Designing a nanobody against proteasome assembly chaperone 3

The surface covered here belongs to proteasome assembly chaperone 3 from Nitrososphaeria, of which our sequence may be one domain. It consists of two helical stretches, mixing greasy and polar side chains, with a strand alongside.

The target sequence is: MLIEKEFTVASRSFRLRLLKYANGCVLSLSEGSEDRLAGLHLTLKQEKNLTSTTIIPDRYGEVLLEILGQILANHISGILITTLYLRSTLSSEEVSQILNNLNSILSGPTKS

The starting nanobody is: QVQLVESGGGLVQAGGSLRLSCAASGYTDSILYVGWYRQAPGKERELVAGILYGGGGKYYADSVKGRFTISRDNAKNTVYLQMNSLKPEDTAVYYCAALVQGGGFKMYWGQGTQVTVSS

The two are predicted to dock like this:
Amino acid sequence: MLIEKEFTVASRSFRLRLLKYANGCVLSLSEGSEDRLAGLHLTLKQEKNLTSTTIIPDRYGEVLLEILGQILANHISGILITTLYLRSTLSSEEVSQILNNLNSILSGPTKS
Amino acid sequence: QVQLVESGGGLVQAGGSLRLSCAASGYTDSILYVGWYRQAPGKERELVAGILYGGGGKYYADSVKGRFTISRDNAKNTVYLQMNSLKPEDTAVYYCAALVQGGGFKMYWGQGTQVTVSS
């Protein structure tokens, strides 16, 4: 199941895509009109156990990559893949709004 | 509601050390991340170091790697920034900020503490 959300914070546009699987998900965050991959992070959530690692670091979204994985693990178990592409560093307001938009697609019509 | 109070700033000579503290109070159980930011006059606020509560990950800006260390004391709800080998360019107001998940995600900011490094 694929859930998409586009939104703008100030003058920057973002797209979230969440592809759900029976045993996990793939979340992507991409800035601008073109979908791109840059940072890549893996989170493994099995019951009580949480393990994560950054596979491809991203100089603009290093902290956000890990935060996205932790938020996903609160809603989805299994293999959680996160990737992102950002054009520049994020302000605190931009981080907050990105996370609020993610939360809306995780908590939308179904509660986990 | 999270309140953050910074302390530990001051005047120090180049090469010296300071330890900043960020004491959190209020609804602290939902803190996901605390970061230290700094702002020099006429410049934009920049992230200096950050710590994630859930995974233990730490981030440092390139300009402070090897000199600054972020740490957390859960019992005291306090995040520290140990600043060693200080340089005049580290002079700034230092702020802590906490990312909190309540009804939504929000960043809370402290009042700031001045760090001045003299040559």

Numbering is sequential along each chain, with no antibody scheme. Every structure and outcome comes from a prediction model, and nothing was measured in a laboratory. Each step edits the best design so far, called the parent sequence, and is compared with it.

We begin with Gly55Asp and Tyr59Glu in CDR2. The glycine has no steady contact, while the tyrosine rests on the target's Glu62 and Val63. The pair is predicted to diminish binding, and the model cannot place the variant reliably. Added negative charge near target glutamates may be responsible, though the edits cannot be separated.

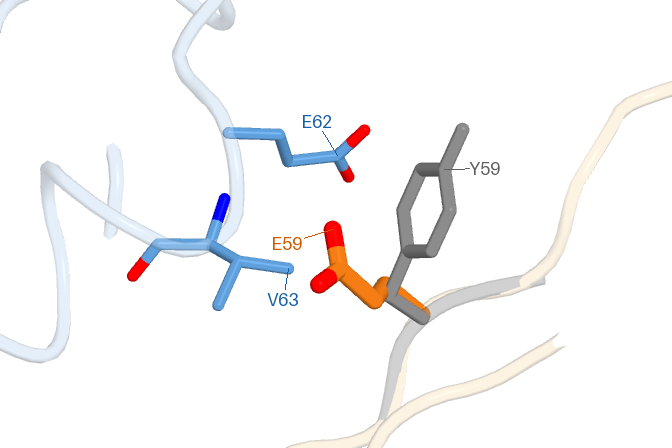
Tyr59Glu, overlaid on the parent's pose near Glu62 and Val63, with the old side chain gray, the new one orange and target residues blue. The close-ups each come from a single predicted structure, whose polar contacts are dashed; only those that persist from model to model count as bonds in the text.

Next is Leu99Ile in CDR3, where the binder's leucine touches the target's Ile67 and Leu99. The ranking is essentially unchanged, so the parent sequence stays. Isoleucine keeps only the contact with target Leu99, but its similar size and greasiness apparently suffice.

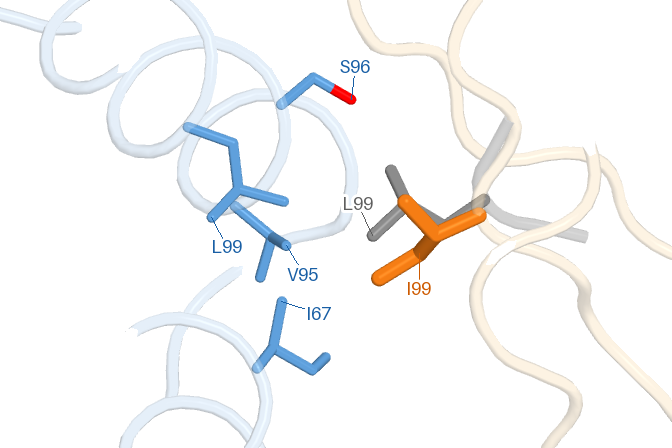
Leu99Ile beside the target's Ile67 and Leu99.

Gly54Phe changes a CDR2 residue that only grazes the target's Gln70. The variant is a poorer predicted binder. Its docking is uncertain, so contacts offer no explanation, although a rigid ring may be awkward in this loop.

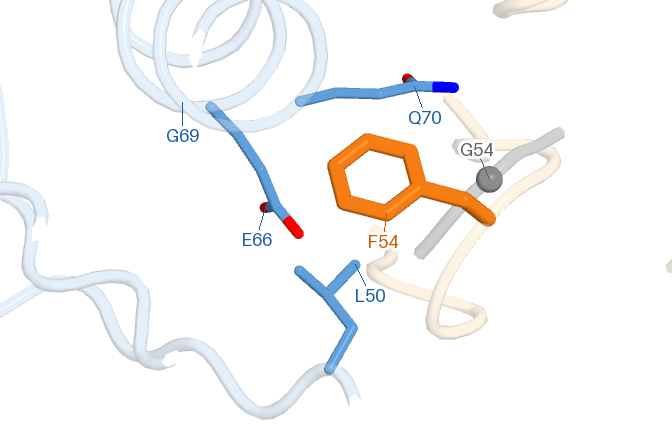
Gly54Phe near the target's Leu50 and Gln70.

Leu99Thr returns to the binder leucine lying against target Ile67 and Leu99. This edit is predicted to destabilize the complex, and no dependable pose emerges. Threonine branches like isoleucine but is smaller and polar, which suggests that the position needs hydrophobic bulk.

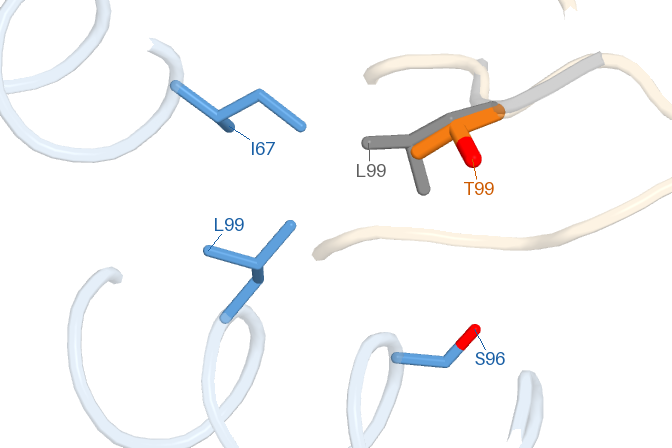
Leu99Thr, overlaid on the parent's pose, with the target's Ile67 and Leu99.

In CDR1, Tyr33Trp enlarges a ring that sits on the target's Val63 and Ile67. The design ranks worse, again without a trustworthy placement. The double ring may be too large for this spot.

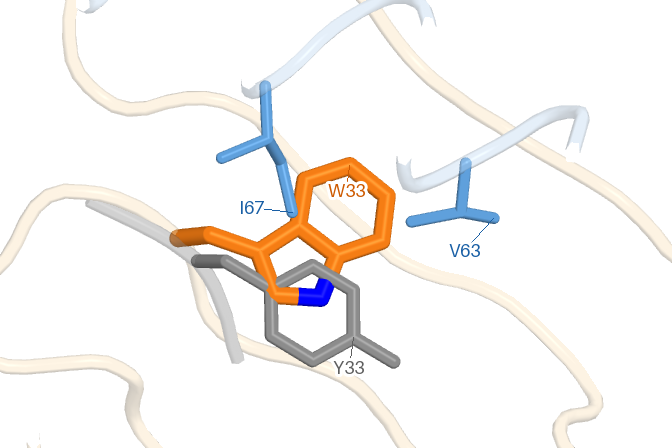
Tyr33Trp by the target's Val63 and Ile67.

Leu52Phe alters a CDR2 side chain touching the target's Glu66 and Ile67. It is predicted to boost binding greatly and enters the parent sequence. Phenylalanine keeps both contacts and reaches Val63, while the backbone of binder Gly54 gains a hydrogen bond to target Gln70. The ring probably covers the greasy helix face more fully and settles the loop.

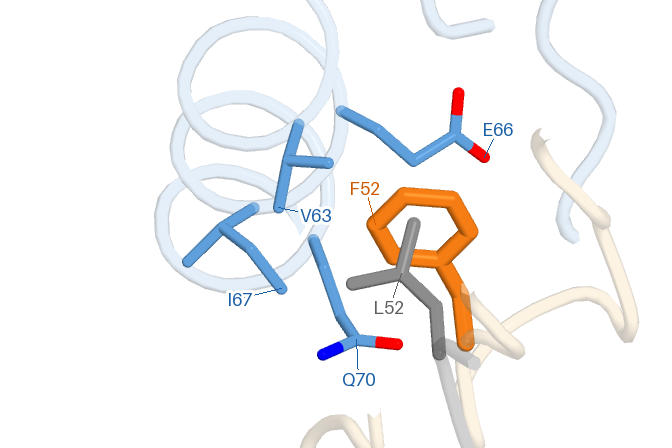
Leu52Phe with the target's Val63, Glu66 and Ile67.

Gln101Phe replaces a CDR3 glutamine that brushes the target's Asn103. By the model, the variant is far less likely to bind. The ring does lie against Asn103, so the contacts leave the drop unexplained.

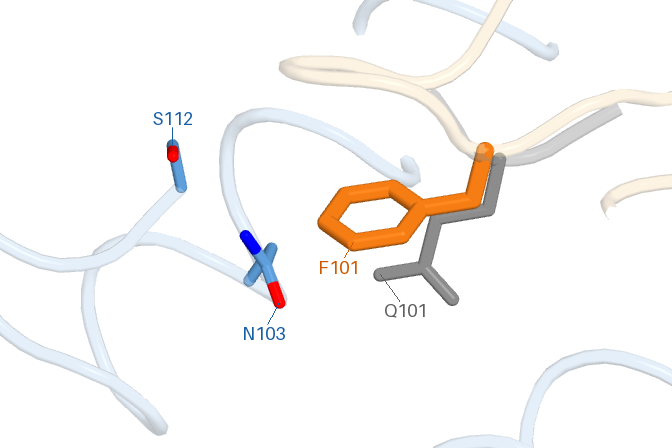
Gln101Phe near the target's Asn103.

Further along CDR3 comes Met107Phe, at a methionine resting on the target's Ser92. The edit is predicted to stabilize the complex and is carried forward. Phenylalanine holds Ser92 and adds Val95, plausibly burying more hydrophobic surface with a less flexible side chain.

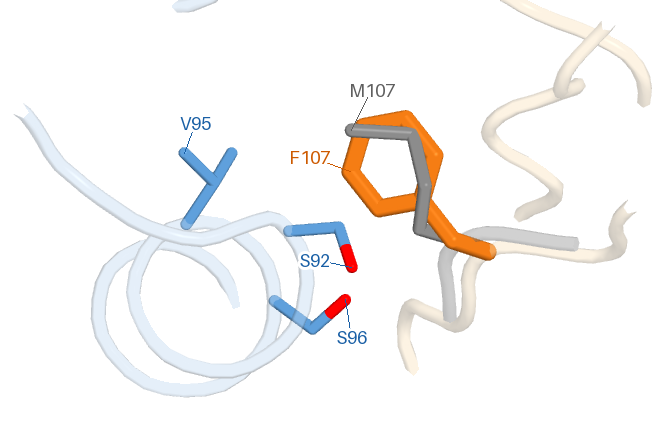
Met107Phe with the target's Ser92 and Val95.

The next step pairs Tyr33Trp with Gly57Ser in CDR2. The tyrosine covers target Val63 and Ile67, and the glycine hardly reaches Glu66. The result ranks worse. Serine forms a hydrogen bond to Glu66, but tryptophan loses Ile67. Given its earlier showing alone, tryptophan is the likelier cause.

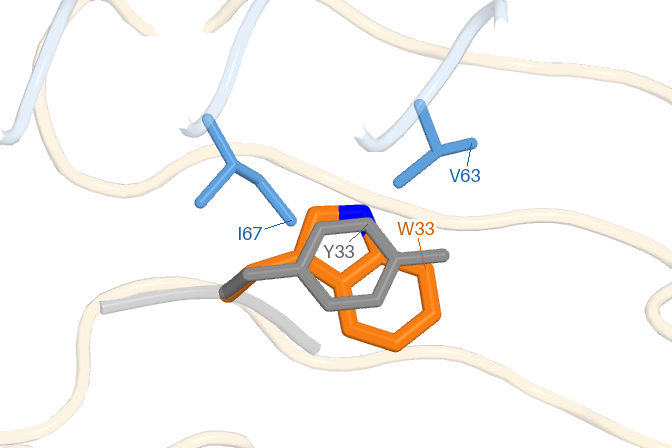
Tyr33Trp against the target's Val63 and Ile67.

Tyr53Gly and Tyr59Ala remove two CDR2 rings, the first skimming target Gln70 and the second lying on Glu62 and Val63. Together they are predicted to diminish binding sharply. Alanine retains only Glu62, and new hydrogen bonds appear from the Gly53 backbone to Gln70 and from binder Trp109 to Ser92. Lost packing or a looser loop may outweigh those bonds.

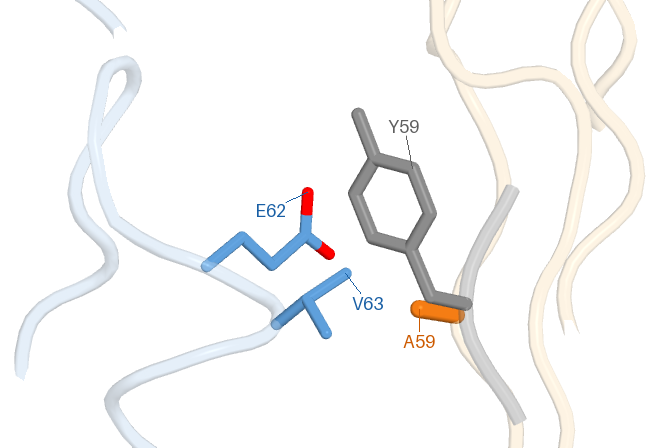
Tyr59Ala beside the target's Glu62 and Val63.

Now consider Tyr33Phe with Gly54Leu. The tyrosine contacts target Val63 and Ile67, and the glycine's backbone bonds to Gln70. Predicted binding is about level, and neither edit is kept. All those contacts survive, and leucine adds packing on target Leu50 and Gln70. Position 54 can evidently hold a side chain here, though without apparent benefit.

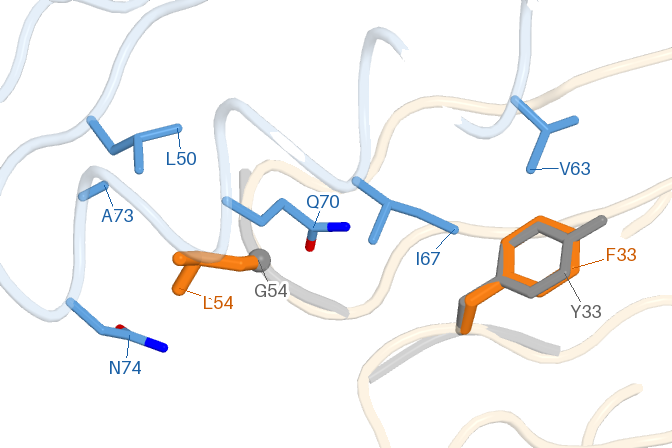
Gly54Leu and Tyr33Phe with the target's Leu50, Val63, Ile67 and Gln70.

Leu32Trp enlarges a CDR1 residue that makes glancing contact with target Gln70. This variant is a poorer predicted binder. Tryptophan packs against Gln70 and Ile71, so the contacts give no reason for the decline; touching more of the target does not guarantee a better fit.

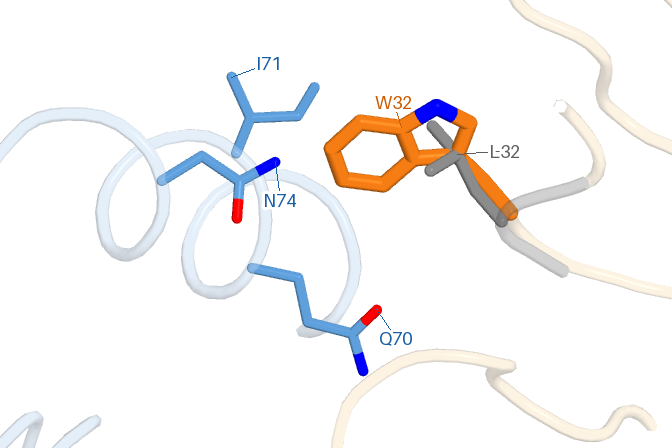
Leu32Trp near the target's Gln70 and Ile71.

Gly55Thr and Gly57Arg give side chains to CDR2 positions that lightly touch target Leu50 and Glu66, respectively. The design is a better predicted binder and becomes the parent sequence. Threonine packs against Leu50 and hydrogen-bonds to Glu66. Arginine lies along Ser52 and Glu66, bonding to the serine's side chain and backbone and forming a salt bridge with the glutamate. Binder Tyr59 loses Val63. The new network between strand and helix probably explains the gain, with credit belonging to the pair.

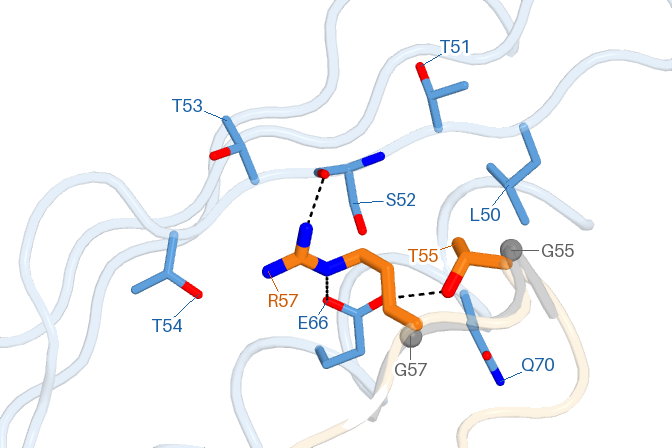
Gly55Thr and Gly57Arg with the target's Leu50, Ser52 and Glu66.

Tyr33Phe is then tried alone, at the ring covering target Val63 and Ile67. The ranking holds steady, and tyrosine stays. Phenylalanine makes the same contacts, implying that the ring matters and the hydroxyl contributes little.

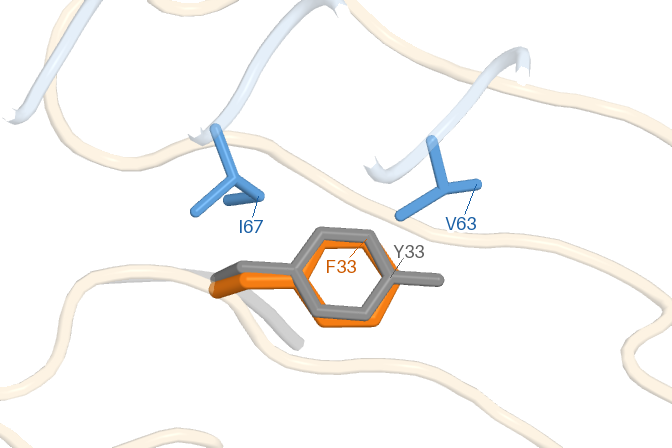
Tyr33Phe with the target's Val63 and Ile67.

Tyr33Arg and Phe52Tyr change both rings on target Val63 and Ile67, the second of which also touches Glu66. The combination is predicted to destabilize the complex severely. Arginine loses Ile67, while tyrosine leaves Val63 and hydrogen-bonds to Glu62. Binder Arg57 also loses a bond to Ser52, and Trp109 leaves Ser92. Polar groups seem ill suited to this greasy patch, though either edit could dominate.

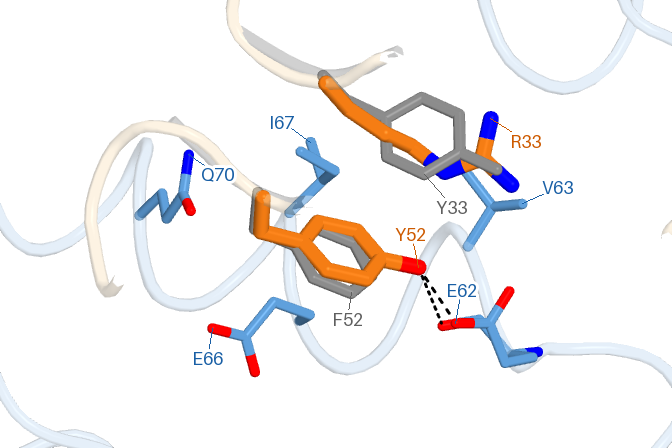
Tyr33Arg and Phe52Tyr around the target's Glu62, Val63, Glu66 and Ile67.

Gln101Phe is applied to the current parent sequence, whose glutamine still grazes target Asn103. This time predicted binding hardly moves, and the edit is set aside. The ring scarcely meets Asn103, and binder Tyr59 regains Val63. The contrast with the earlier attempt suggests that an edit's effect depends on its background.

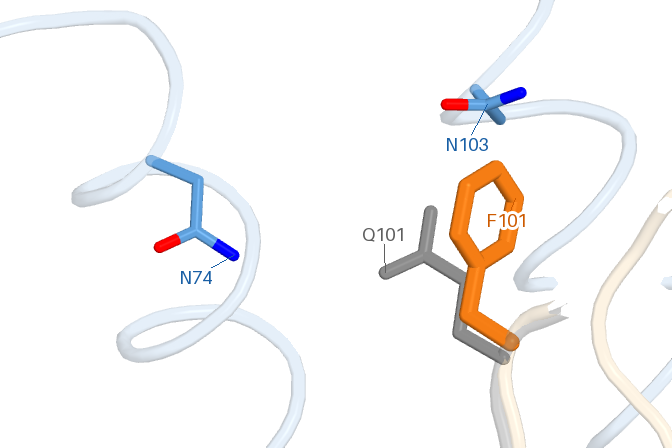
Gln101Phe near the target's Asn74 and Asn103.

Phe105Ile changes a CDR3 residue that contacts target Ile71, Ser96, Leu99, Asn100 and Asn103, with backbone hydrogen bonds to Ser96 and Asn100. The model finds the variant less likely to bind. Isoleucine keeps only packing on Leu99 and Asn103 and the bond to Asn100, while binder Leu32 picks up Ile71. The smaller side chain probably cannot span both helices.

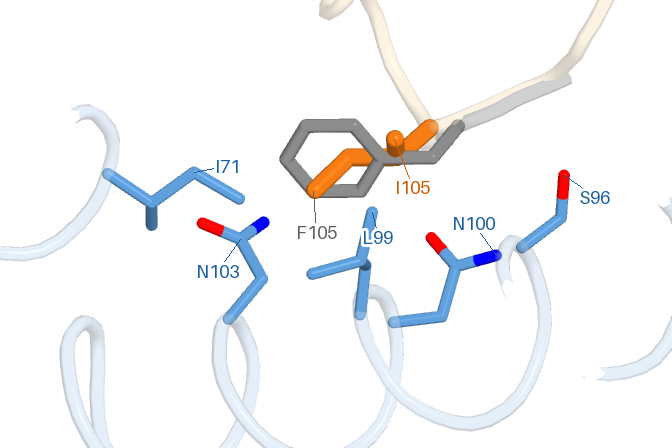
Phe105Ile among the target's Ile71, Ser96, Leu99, Asn100 and Asn103.

Thr55Trp and Arg57Asn replace the pair engaging target Leu50, Ser52 and Glu66. The design ranks worse. Tryptophan spreads over Thr43, Leu50, Ser52, Glu66, Gly69 and Gln70, and asparagine hydrogen-bonds to Ser52 and Glu66. However, the salt bridge and threonine's hydrogen bond are gone, and broader packing apparently fails to compensate.

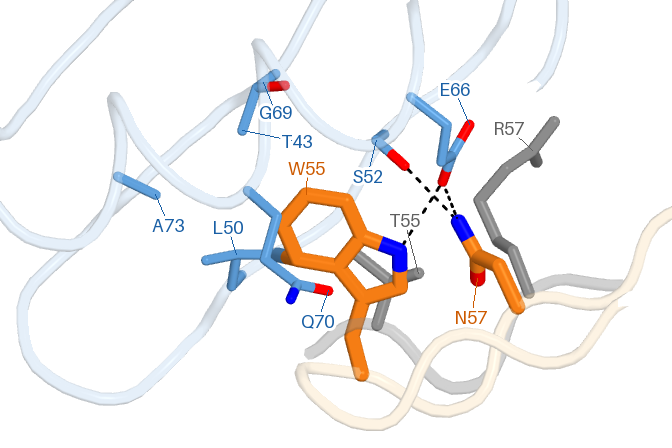
Thr55Trp and Arg57Asn near the target's Leu50, Ser52, Glu66 and Gln70.

Lys106Phe swaps a CDR3 lysine that has only slight contact with target Ser96. The variant is a much poorer predicted binder. Phenylalanine finds no steady partner, and so small a contact change does not account for the effect. An altered loop shape is one possibility.

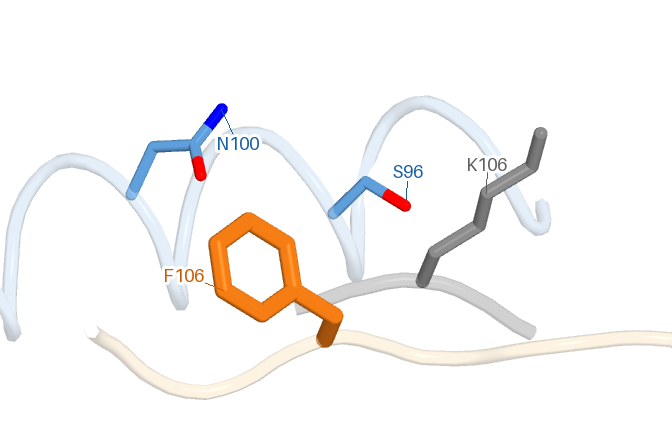
Lys106Phe near the target's Ser96 and Asn100.

The best design overall carries Leu52Phe, Gly55Thr, Gly57Arg and Met107Phe. It ranks far better than the starting nanobody, and the model is confident about its interface.

Its sequence is: QVQLVESGGGLVQAGGSLRLSCAASGYTDSILYVGWYRQAPGKERELVAGIFYGTGRKYYADSVKGRFTISRDNAKNTVYLQMNSLKPEDTAVYYCAALVQGGGFKFYWGQGTQVTVSS

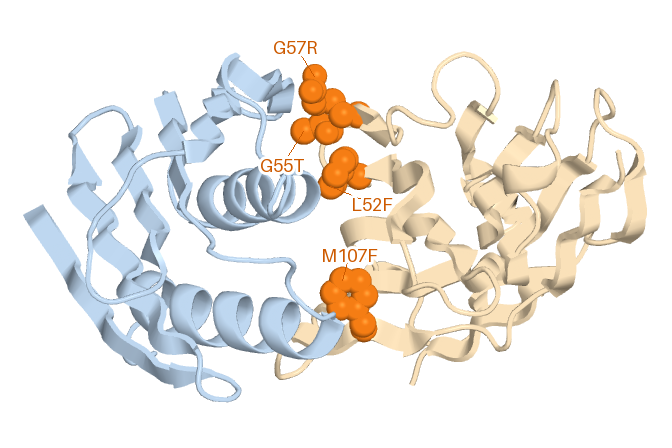
The final complex, with the target pale blue, the binder pale orange and the changed side chains as orange spheres.

For this target, the predictions favor single aromatic rings over Val63 and Ile67, supplied by phenylalanine at binder position 52 and tyrosine or phenylalanine at 33. In CDR3 they favor leucine or isoleucine at 99, phenylalanine at 105 to span the helices, and phenylalanine at 107 against target Ser92 and Val95. Around this core, binder Thr55 and Arg57 together suit target Leu50, Ser52 and Glu66, while the backbone at binder positions 32 and 54 bonds to target Gln70.

The predictions argue against tryptophan at binder positions 32 and 33, a small polar residue at 99, and phenylalanine at 54, 101 or 106, where it brings no benefit. With less certainty, because the edits came in pairs, they also discourage acidic residues in CDR2, removing its tyrosines at 53 and 59, and making the side chains at 33 and 52 more polar.